Side-chain changes in a minibinder against a class IV adenylate cyclase

An arginine on a target loop marked one edge of the binding site, placing a positive charge beside a largely hydrophobic surface of helix and strands. The target was a class IV adenylate cyclase from Planctomycetia, and the binder was a 73-residue miniprotein. All structures here were computed, so every effect on binding is a prediction, not a measurement.

Target sequence: MKFEVEIKFPVDDLSDVESRIEEMGGIIEVPKRQADKYYSHPCRNFAETDEALRIRRVGDQNFITYKGPKVDDSTKTRREVEVPLVSGATGAANIVAMFESLGFTPVAEVIKDRRKSEFQFEGFEVLVAMDEVLELGKFVELEITAEESDVEAAKAALEKLAIQLGLSDSERRSYLELILGNA

Starting binder sequence: NNEPEEELARKLIEWFRQFMRQLRQEYEENGDDMTEEQFEQLEEEMREGFEEFLRVMFGDEMVERVMREMEQQ

The two are predicted to dock like this:
Amino acid sequence: MKFEVEIKFPVDDLSDVESRIEEMGGIIEVPKRQADKYYSHPCRNFAETDEALRIRRVGDQNFITYKGPKVDDSTKTRREVEVPLVSGATGAANIVAMFESLGFTPVAEVIKDRRKSEFQFEGFEVLVAMDEVLELGKFVELEITAEESDVEAAKAALEKLAIQLGLSDSERRSYLELILGNA
Amino acid sequence: NNEPEEELARKLIEWFRQFMRQLRQEYEENGDDMTEEQFEQLEEEMREGFEEFLRVMFGDEMVERVMREMEQQ
Repeated sequence: MKFEVEIKFPVDDLSDVESRIEEMGGIIEVPKRQADKYYSHPCRNFAETDEALRIRRVGDQNFITYKGPKVDDSTKTRREVEVPLVSGATGAANIVAMFESLGFTPVAEVIKDRRKSEFQFEGFEVLVAMDEVLELGKFVELEITAEESDVEAAKAALEKLAIQLGLSDSERRSYLELILGNA
Repeated sequence: NNEPEEELARKLIEWFRQFMRQLRQEYEENGDDMTEEQFEQLEEEMREGFEEFLRVMFGDEMVERVMREMEQQ
């Protein structure tokens, strides 16, 4: 069973974090636009159950992502399942049509430009995401995908990494929650 | 009574099975850029991911029950 262990930080500027990553030897990828369409469930209320379902587009790549409820009070740790789909705009449209035909309804769209850096830290493969999110501003996310037995160690590793990157005052709300709060 | 949620799970499984058949047919007819082995690996990954998706959405017991019922029909 796989969990996404994540901590999110709002920032005024990404440049300090980018510099610190480069000092650690990390390589920062070019920006890629991610367009996430979030859907409700026809038979249960995701806002009440703290679940999320989305179709993500990154260039030609398409994914369905399910995220389960947060499992603790301090991080955005959730069970996550991500399924790659047929690439291209036609593949994305087919899945959207299926969801809507079955009664899933669009809730919001989160669009961001993301630069990623992936590296080994404290025995984990860590993803650092430097995001410019349309309508919300700039954020840094620190993420480890871990088996259930490693979740606590992964949390500790991300807390150490946050200190090294000069990050404090985390945001527990997802981008989806923030977008819906602005509406 | 989870009948509406069971019906949704059944429809999703039916859709996925039809989608995978169409994907296989398209591969066989069009000679994709993938080898047969690569395509089979993609099929396995998609099937495993979709089943996990179903189980986290609906719970293991419901998914197993629905799949068993669909096999008996």

Two binder helices formed the starting interface. The first ran from the target's Arg44 loop past Leu102 and Met98, while the second lay against the strands carrying Ile64, Tyr66 and Val81. Each mutant was built on the parent sequence, meaning the best design so far, and compared with it.

Glu5Gln, in the binder's first helix, reduced predicted binding. The glutamate had rested against the target's Cys43 and formed a salt bridge with Arg44, whereas the mutant could not be placed reliably. Glutamine has nearly the same shape but no charge, which suggests that the charge mattered.

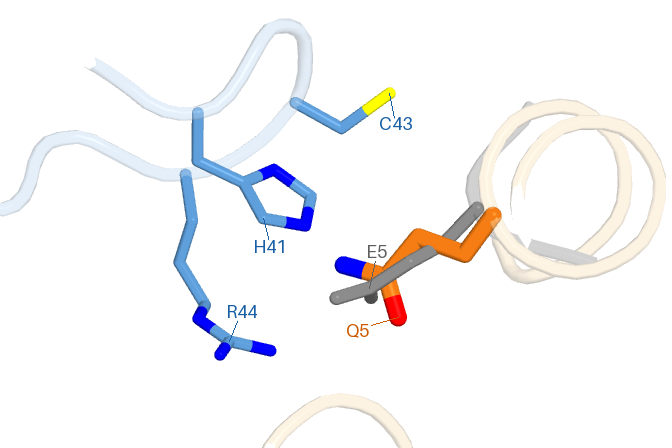
Glu5Gln, with the old side chain gray, the new one orange, and target residues His41, Cys43 and Arg44 blue. The close-ups each come from a single predicted structure, whose polar contacts are dashed; the text follows the consensus of the predictions, so the two can differ.

Pro4Ala/Lys11Arg/Trp15Asp was predicted to be deleterious. In the parent sequence, Pro4 grazed the target's Cys43, Lys11 met Leu102, and Trp15 covered Ile95 and Met98. The mutant had no dependable binding geometry. An aspartate facing hydrophobic residues was a plausible cause, but the three mutations were tested together.

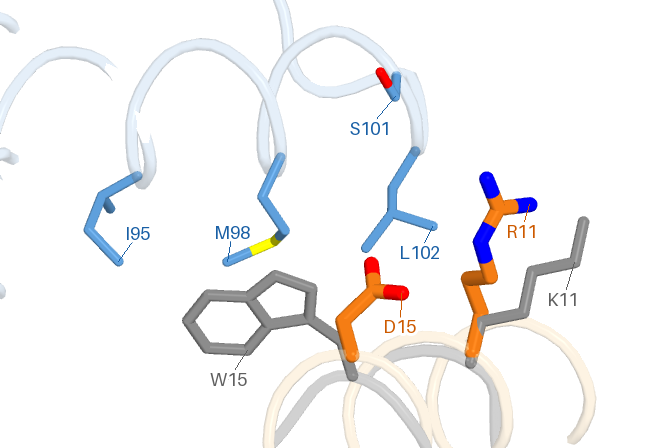
Trp15Asp and Lys11Arg, overlaid on the earlier pose, near target Ile95, Met98, Ser101 and Leu102.

With Glu5Asn/Met57Lys, the modelled interaction got weaker. Met57, in the second helix, had nestled among the target's His41, Phe46 and Tyr66, with a backbone hydrogen bond to Arg44. The mutant's placement was uncertain. Removing the charge at position 5 or adding one among those rings could each have been costly.

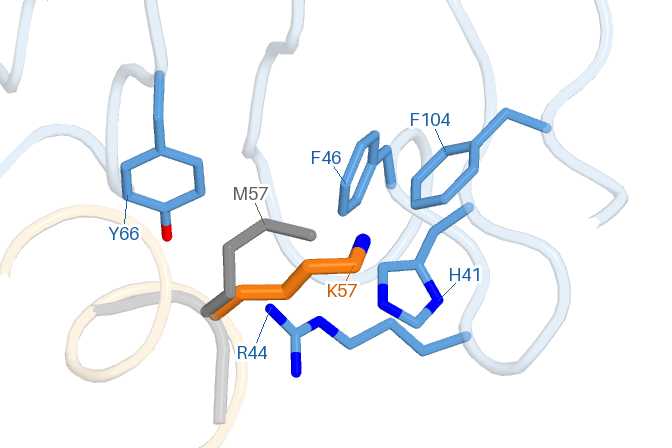
Met57Lys, overlaid on the earlier pose, among target His41, Arg44, Phe46, Tyr66 and Phe104.

Trp15Ala improved predicted binding and was carried forward. Alanine kept the contact with target Met98 but gave up Ile95. Binder Phe19 moved from the target's Val86 to Asn94 and Ile95, binder Leu8 gained Cys43, and binder Leu12 lost Met98. Removing the bulky indole may have let the first helix settle differently, without the charge that aspartate had brought.

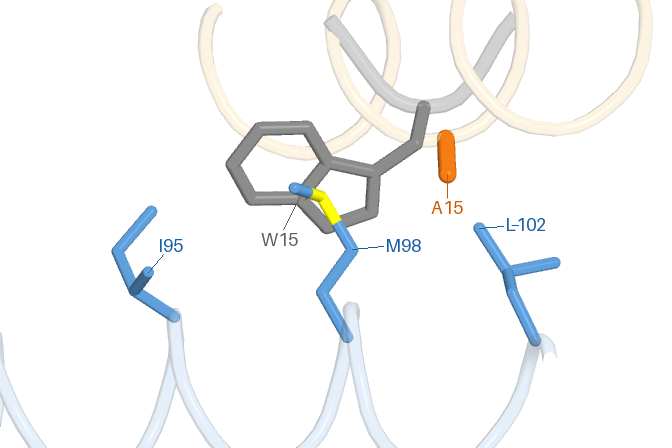
Trp15Ala beside target Ile95, Met98 and Leu102.

Lys11Arg/Phe50Leu was predicted to be beneficial, and both mutations joined the parent sequence. Arginine lay against the target's Leu102, as lysine had. In the second helix, Leu50 packed against target Val83, which phenylalanine had only brushed, and binder Phe16 gained Met98 and Phe99. A smaller, branched side chain may have fitted the strand better, although neither mutation was tested alone.

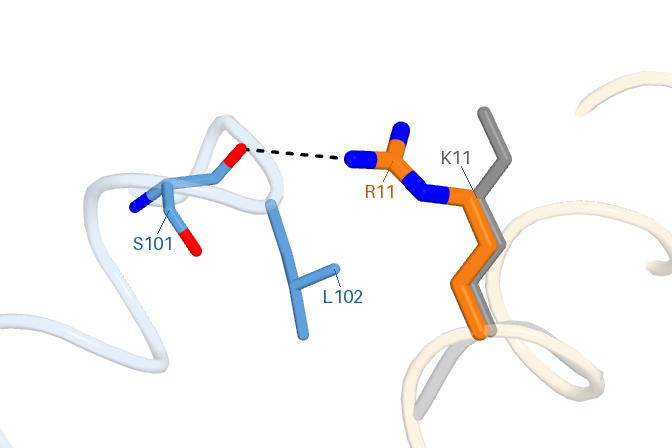
Lys11Arg next to target Ser101 and Leu102.

Gly49Ala greatly reduced predicted binding. This second-helix glycine had skimmed the target's Val81 and Val83, and alanine pressed against Val83. Meanwhile, binder Phe16 and Phe53 both lost target Phe99, and binder Phe19 lost Ile95. The added methyl probably acted as a wedge, gaining a local contact at the expense of the wider fit.

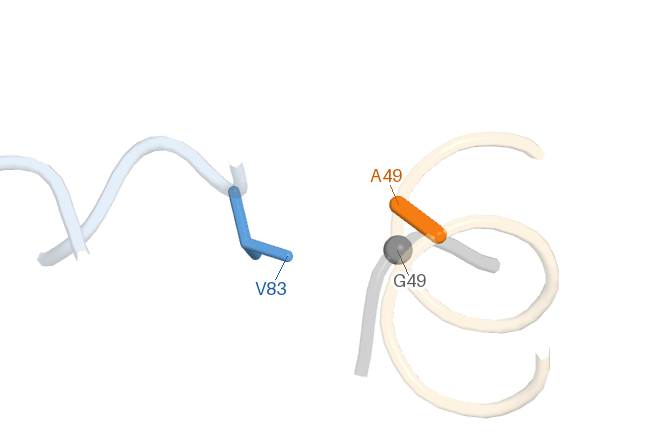
Gly49Ala opposite target Val83.

Leu8Tyr made the modelled interaction much weaker. From the first helix, leucine had touched the target's Pro42, Cys43 and Phe104, but tyrosine missed Phe104. Binder Met46 gained target Val83, while binder Leu12 lost Leu102 and binder Phe53 lost Ile64 and Phe99. The long, rigid ring apparently disturbed the seating of both helices.

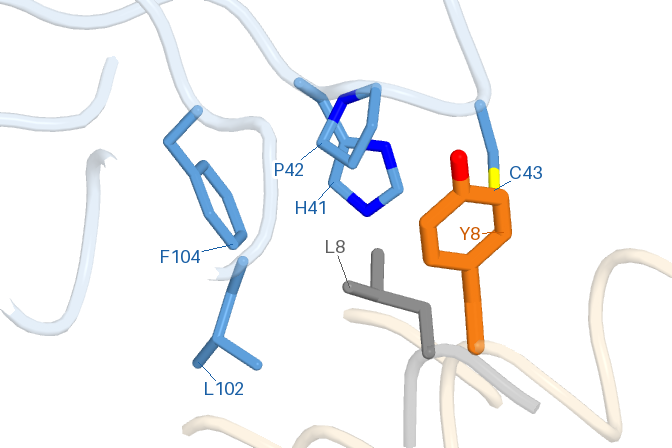
Leu8Tyr among target His41, Pro42, Cys43, Leu102 and Phe104.

The first-helix pair Phe16Tyr/Leu23Ile was predicted to be strongly deleterious. Phe16 had packed against the target's Met98 and Phe99, whereas tyrosine scarcely reached Met98, and binder Phe53 also lost Phe99. Position 23 kept its contact with target Val86. This pointed to a hydroxyl poorly suited to hydrophobic surroundings, though the isoleucine could have contributed.

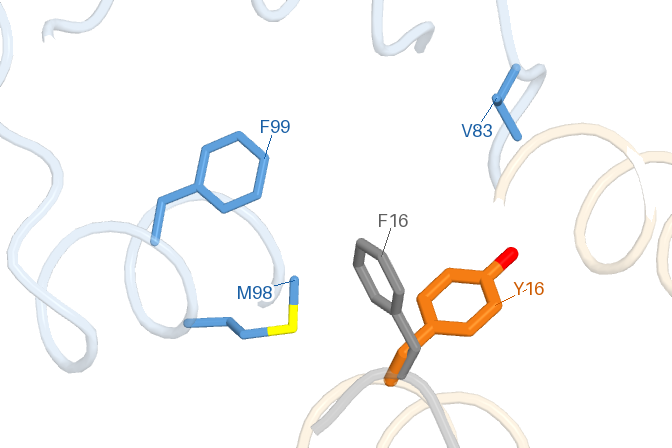
Phe16Tyr near target Val83, Met98 and Phe99.

After Val56Ala, the modelled interaction got stronger, and the mutation was kept. Valine had contacted the target's Tyr66, Arg79 and Val81, and alanine retained Tyr66 and Arg79. No new contact explained the gain. Alanine favors helices more than valine does, so it may have steadied the second helix or eased crowding.

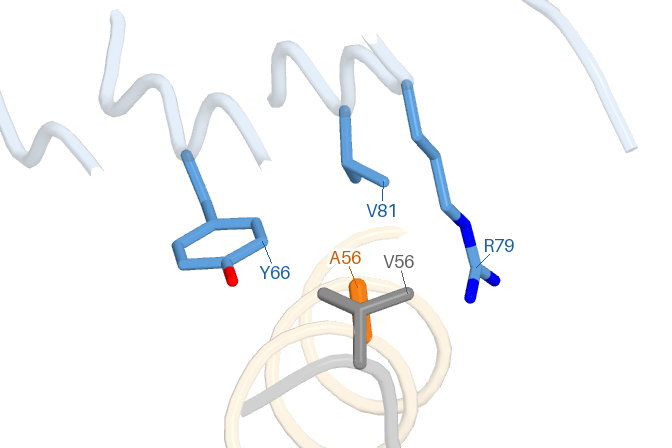
Val56Ala facing target Tyr66, Arg79 and Val81.

For Ala15Ser/Met20Leu/Phe53Tyr, predicted binding was sharply reduced, and no reliable arrangement of the complex emerged. Phe53 had occupied a hydrophobic patch formed by the target's Leu53, Ile64, Tyr66 and Phe99. Ala15 had touched target Met98, and Met20 had no stable partner. Burying a hydroxyl without a hydrogen bond is costly, which might have applied at either position 53 or 15.

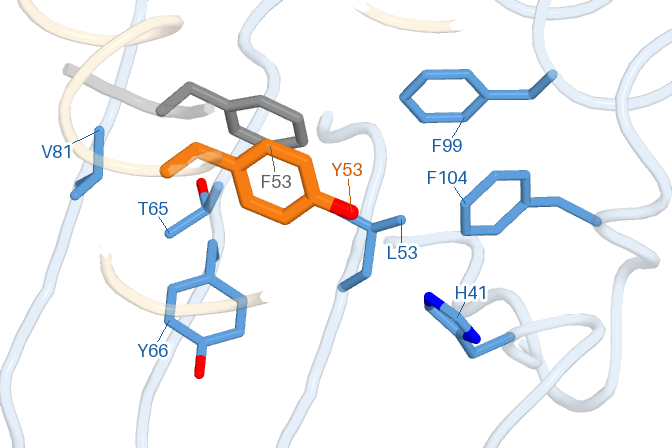
Phe53Tyr with target residues including Leu53, Thr65, Tyr66 and Phe99.

Glu5Met/Leu8Phe left the modelled interaction far weaker. Methionine stayed against the target's His41 and Cys43 but lost Arg44 and the salt bridge. Phenylalanine added target His41 and Leu102 to leucine's contacts, yet binder Leu12 lost Phe99 and Leu102, and binder Phe53 lost Phe99. The resemblance to Leu8Tyr suggested that a ring here displaced its neighbors, on top of any cost of the missing charge.

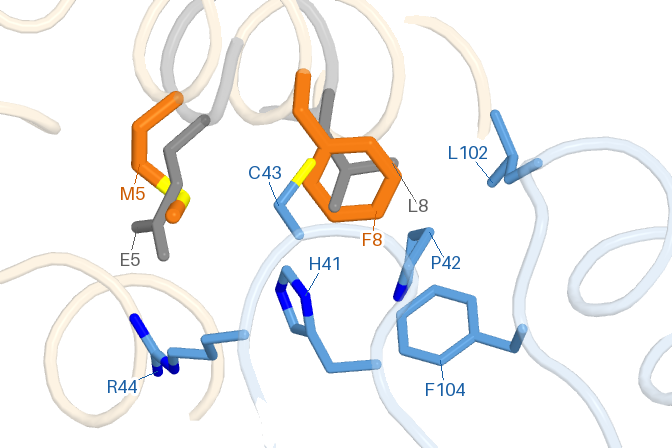
Leu8Phe and Glu5Met near target His41, Pro42, Cys43, Arg44, Leu102 and Phe104.

Glu5Tyr was predicted to be deleterious. Tyrosine preserved the packing against the target's His41, Cys43 and Arg44 and added a hydrogen bond to the Cys43 backbone. That seemed insufficient to replace the salt bridge, in keeping with the glutamine result.

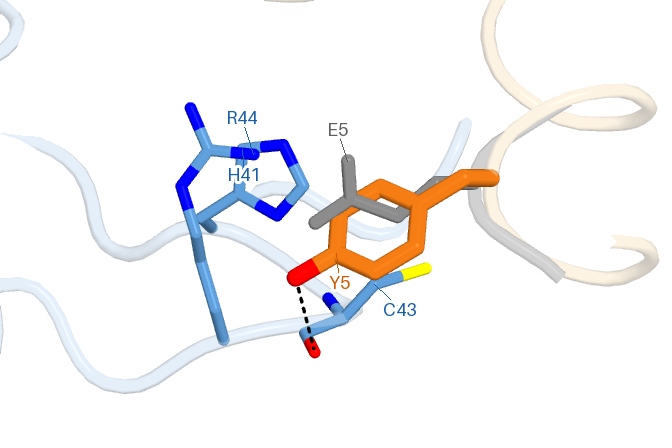
Glu5Tyr beside target His41, Cys43 and Arg44.

Glu45Ser left predicted binding essentially unchanged and was not kept. Neither side chain engaged the target consistently from this second-helix position. Binder Glu5 lost its contact with target Cys43, with no evident penalty.

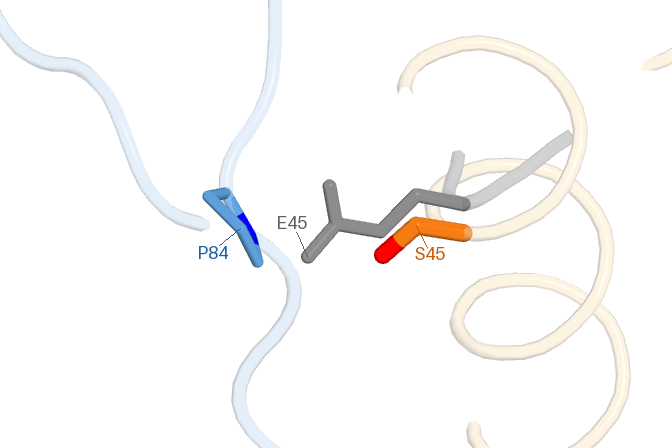
Glu45Ser with target Pro84.

Asn2Glu/Leu12Met/Phe19Met improved predicted binding, and this mutant became the parent sequence. Position 2 had no lasting contact before or after. Met12 kept the target's Leu102 and exchanged Phe99 for Phe104, while position 19 switched from target Ile95 to Leu85. Binder Phe16 gained Ile64, binder Phe53 traded Phe99 for Thr65, and binder Leu23 left Val86. Flexible methionines may have followed the hydrophobic surface more closely, but the gain belonged to the set as a whole.

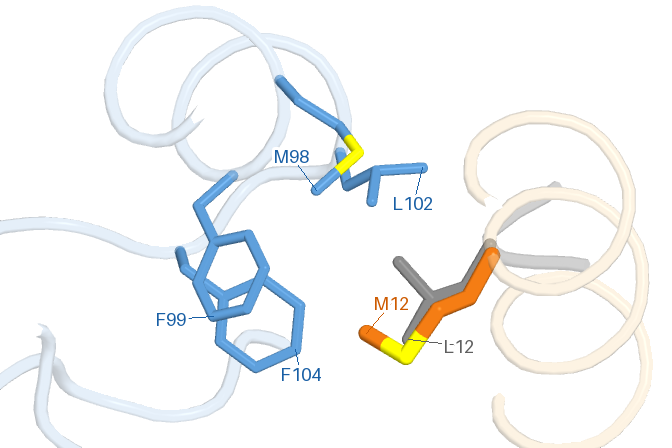
Leu12Met among target Met98, Phe99, Leu102 and Phe104.

Glu51Asp was predicted to be neutral, so the parent sequence stood. The mutation shortened a second-helix side chain while preserving its charge, and neither version had a regular partner on the target.

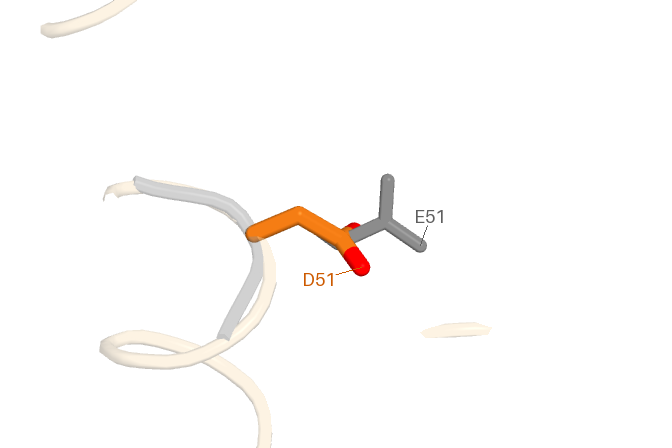
Glu51Asp, with no target residue close enough to be drawn.

With Glu37Ala, the modelled interaction stayed about the same, and glutamate was retained. This second-helix position made no persistent target contact in either form, which probably explains why its charge mattered little.

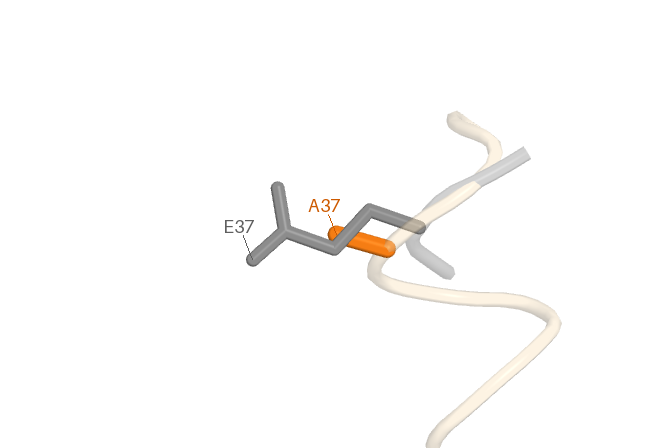
Glu37Ala, shown without target residues because none lay near enough.

Glu5Asp/Arg11Asn reduced predicted binding. Aspartate kept the salt bridge to target Arg44 but lost glutamate's packing against Cys43 and Arg44. Arg11 had hydrogen-bonded to the target's Ser101 backbone and leaned on Leu102, whereas asparagine only grazed Leu102. Binder Leu8 and Phe16 lost target Leu102 and Ile64, respectively, while binder Met19 moved from Leu85 to Met98 and binder Leu23 regained Val86. Both new side chains were shorter, suggesting that reach mattered at one or both positions.

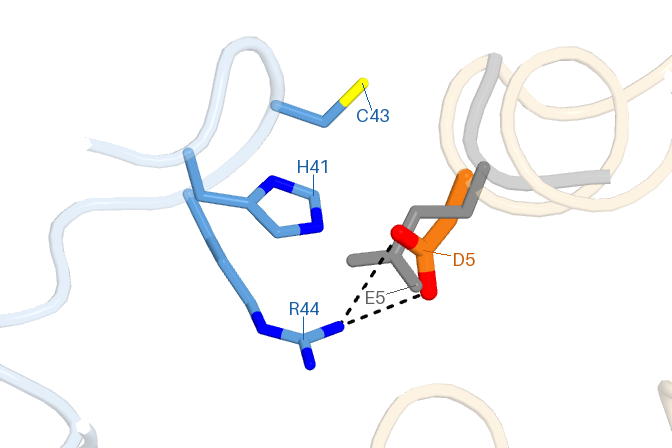
Glu5Asp near target His41, Cys43 and Arg44.

The best design overall carried Asn2Glu/Lys11Arg/Leu12Met/Trp15Ala/Phe19Met/Phe50Leu/Val56Ala. Its predicted binding was greatly improved over the start, and its interface was modelled with confidence.

Final binder sequence: NEEPEEELARRMIEAFRQMMRQLRQEYEENGDDMTEEQFEQLEEEMREGLEEFLRAMFGDEMVERVMREMEQQ

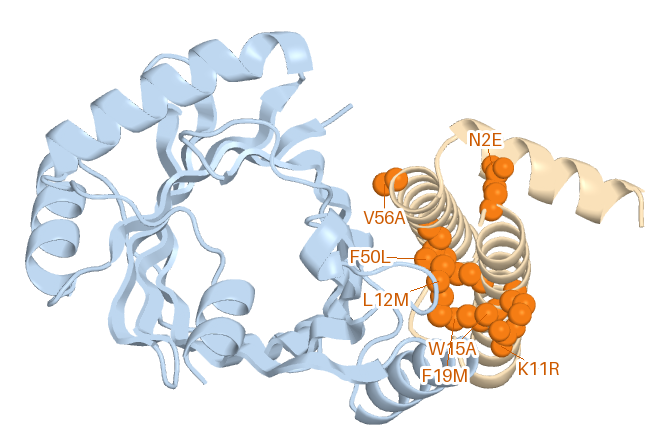
The whole final complex, with the target pale blue, the binder pale orange, and side chains that differ from the start as orange spheres.

Against this target, the predictions favored a closely fitted hydrophobic face with long charged residues at its edge. On the binder's first helix, that meant glutamate at position 5 to pair with target Arg44, and arginine at 11 to reach Ser101 and Leu102. Leucine at 8 and methionine at 12 covered the target's Leu102 and Phe104, a small alanine at 15 and phenylalanine at 16 met Met98, and methionine at 19 reached Leu85.

On the second helix, the favored design set Met46 against target Leu85, Leu50 against Val83 and Leu85, and Glu52 against Val81. Binder Phe53 and Met57 spread over the patch around the target's Leu53 and Tyr66, while positions 49 and 56 did best as glycine and alanine. The predictions argued against removing the charge at 5, placing aromatic rings at 8, or adding bulk at 15, 49 or 56. Less certainly, because the evidence came from combined mutations, they also disfavored shorter side chains at 5 and 11, hydroxyls at 16 and 53, and polar or charged residues at 15 and 57.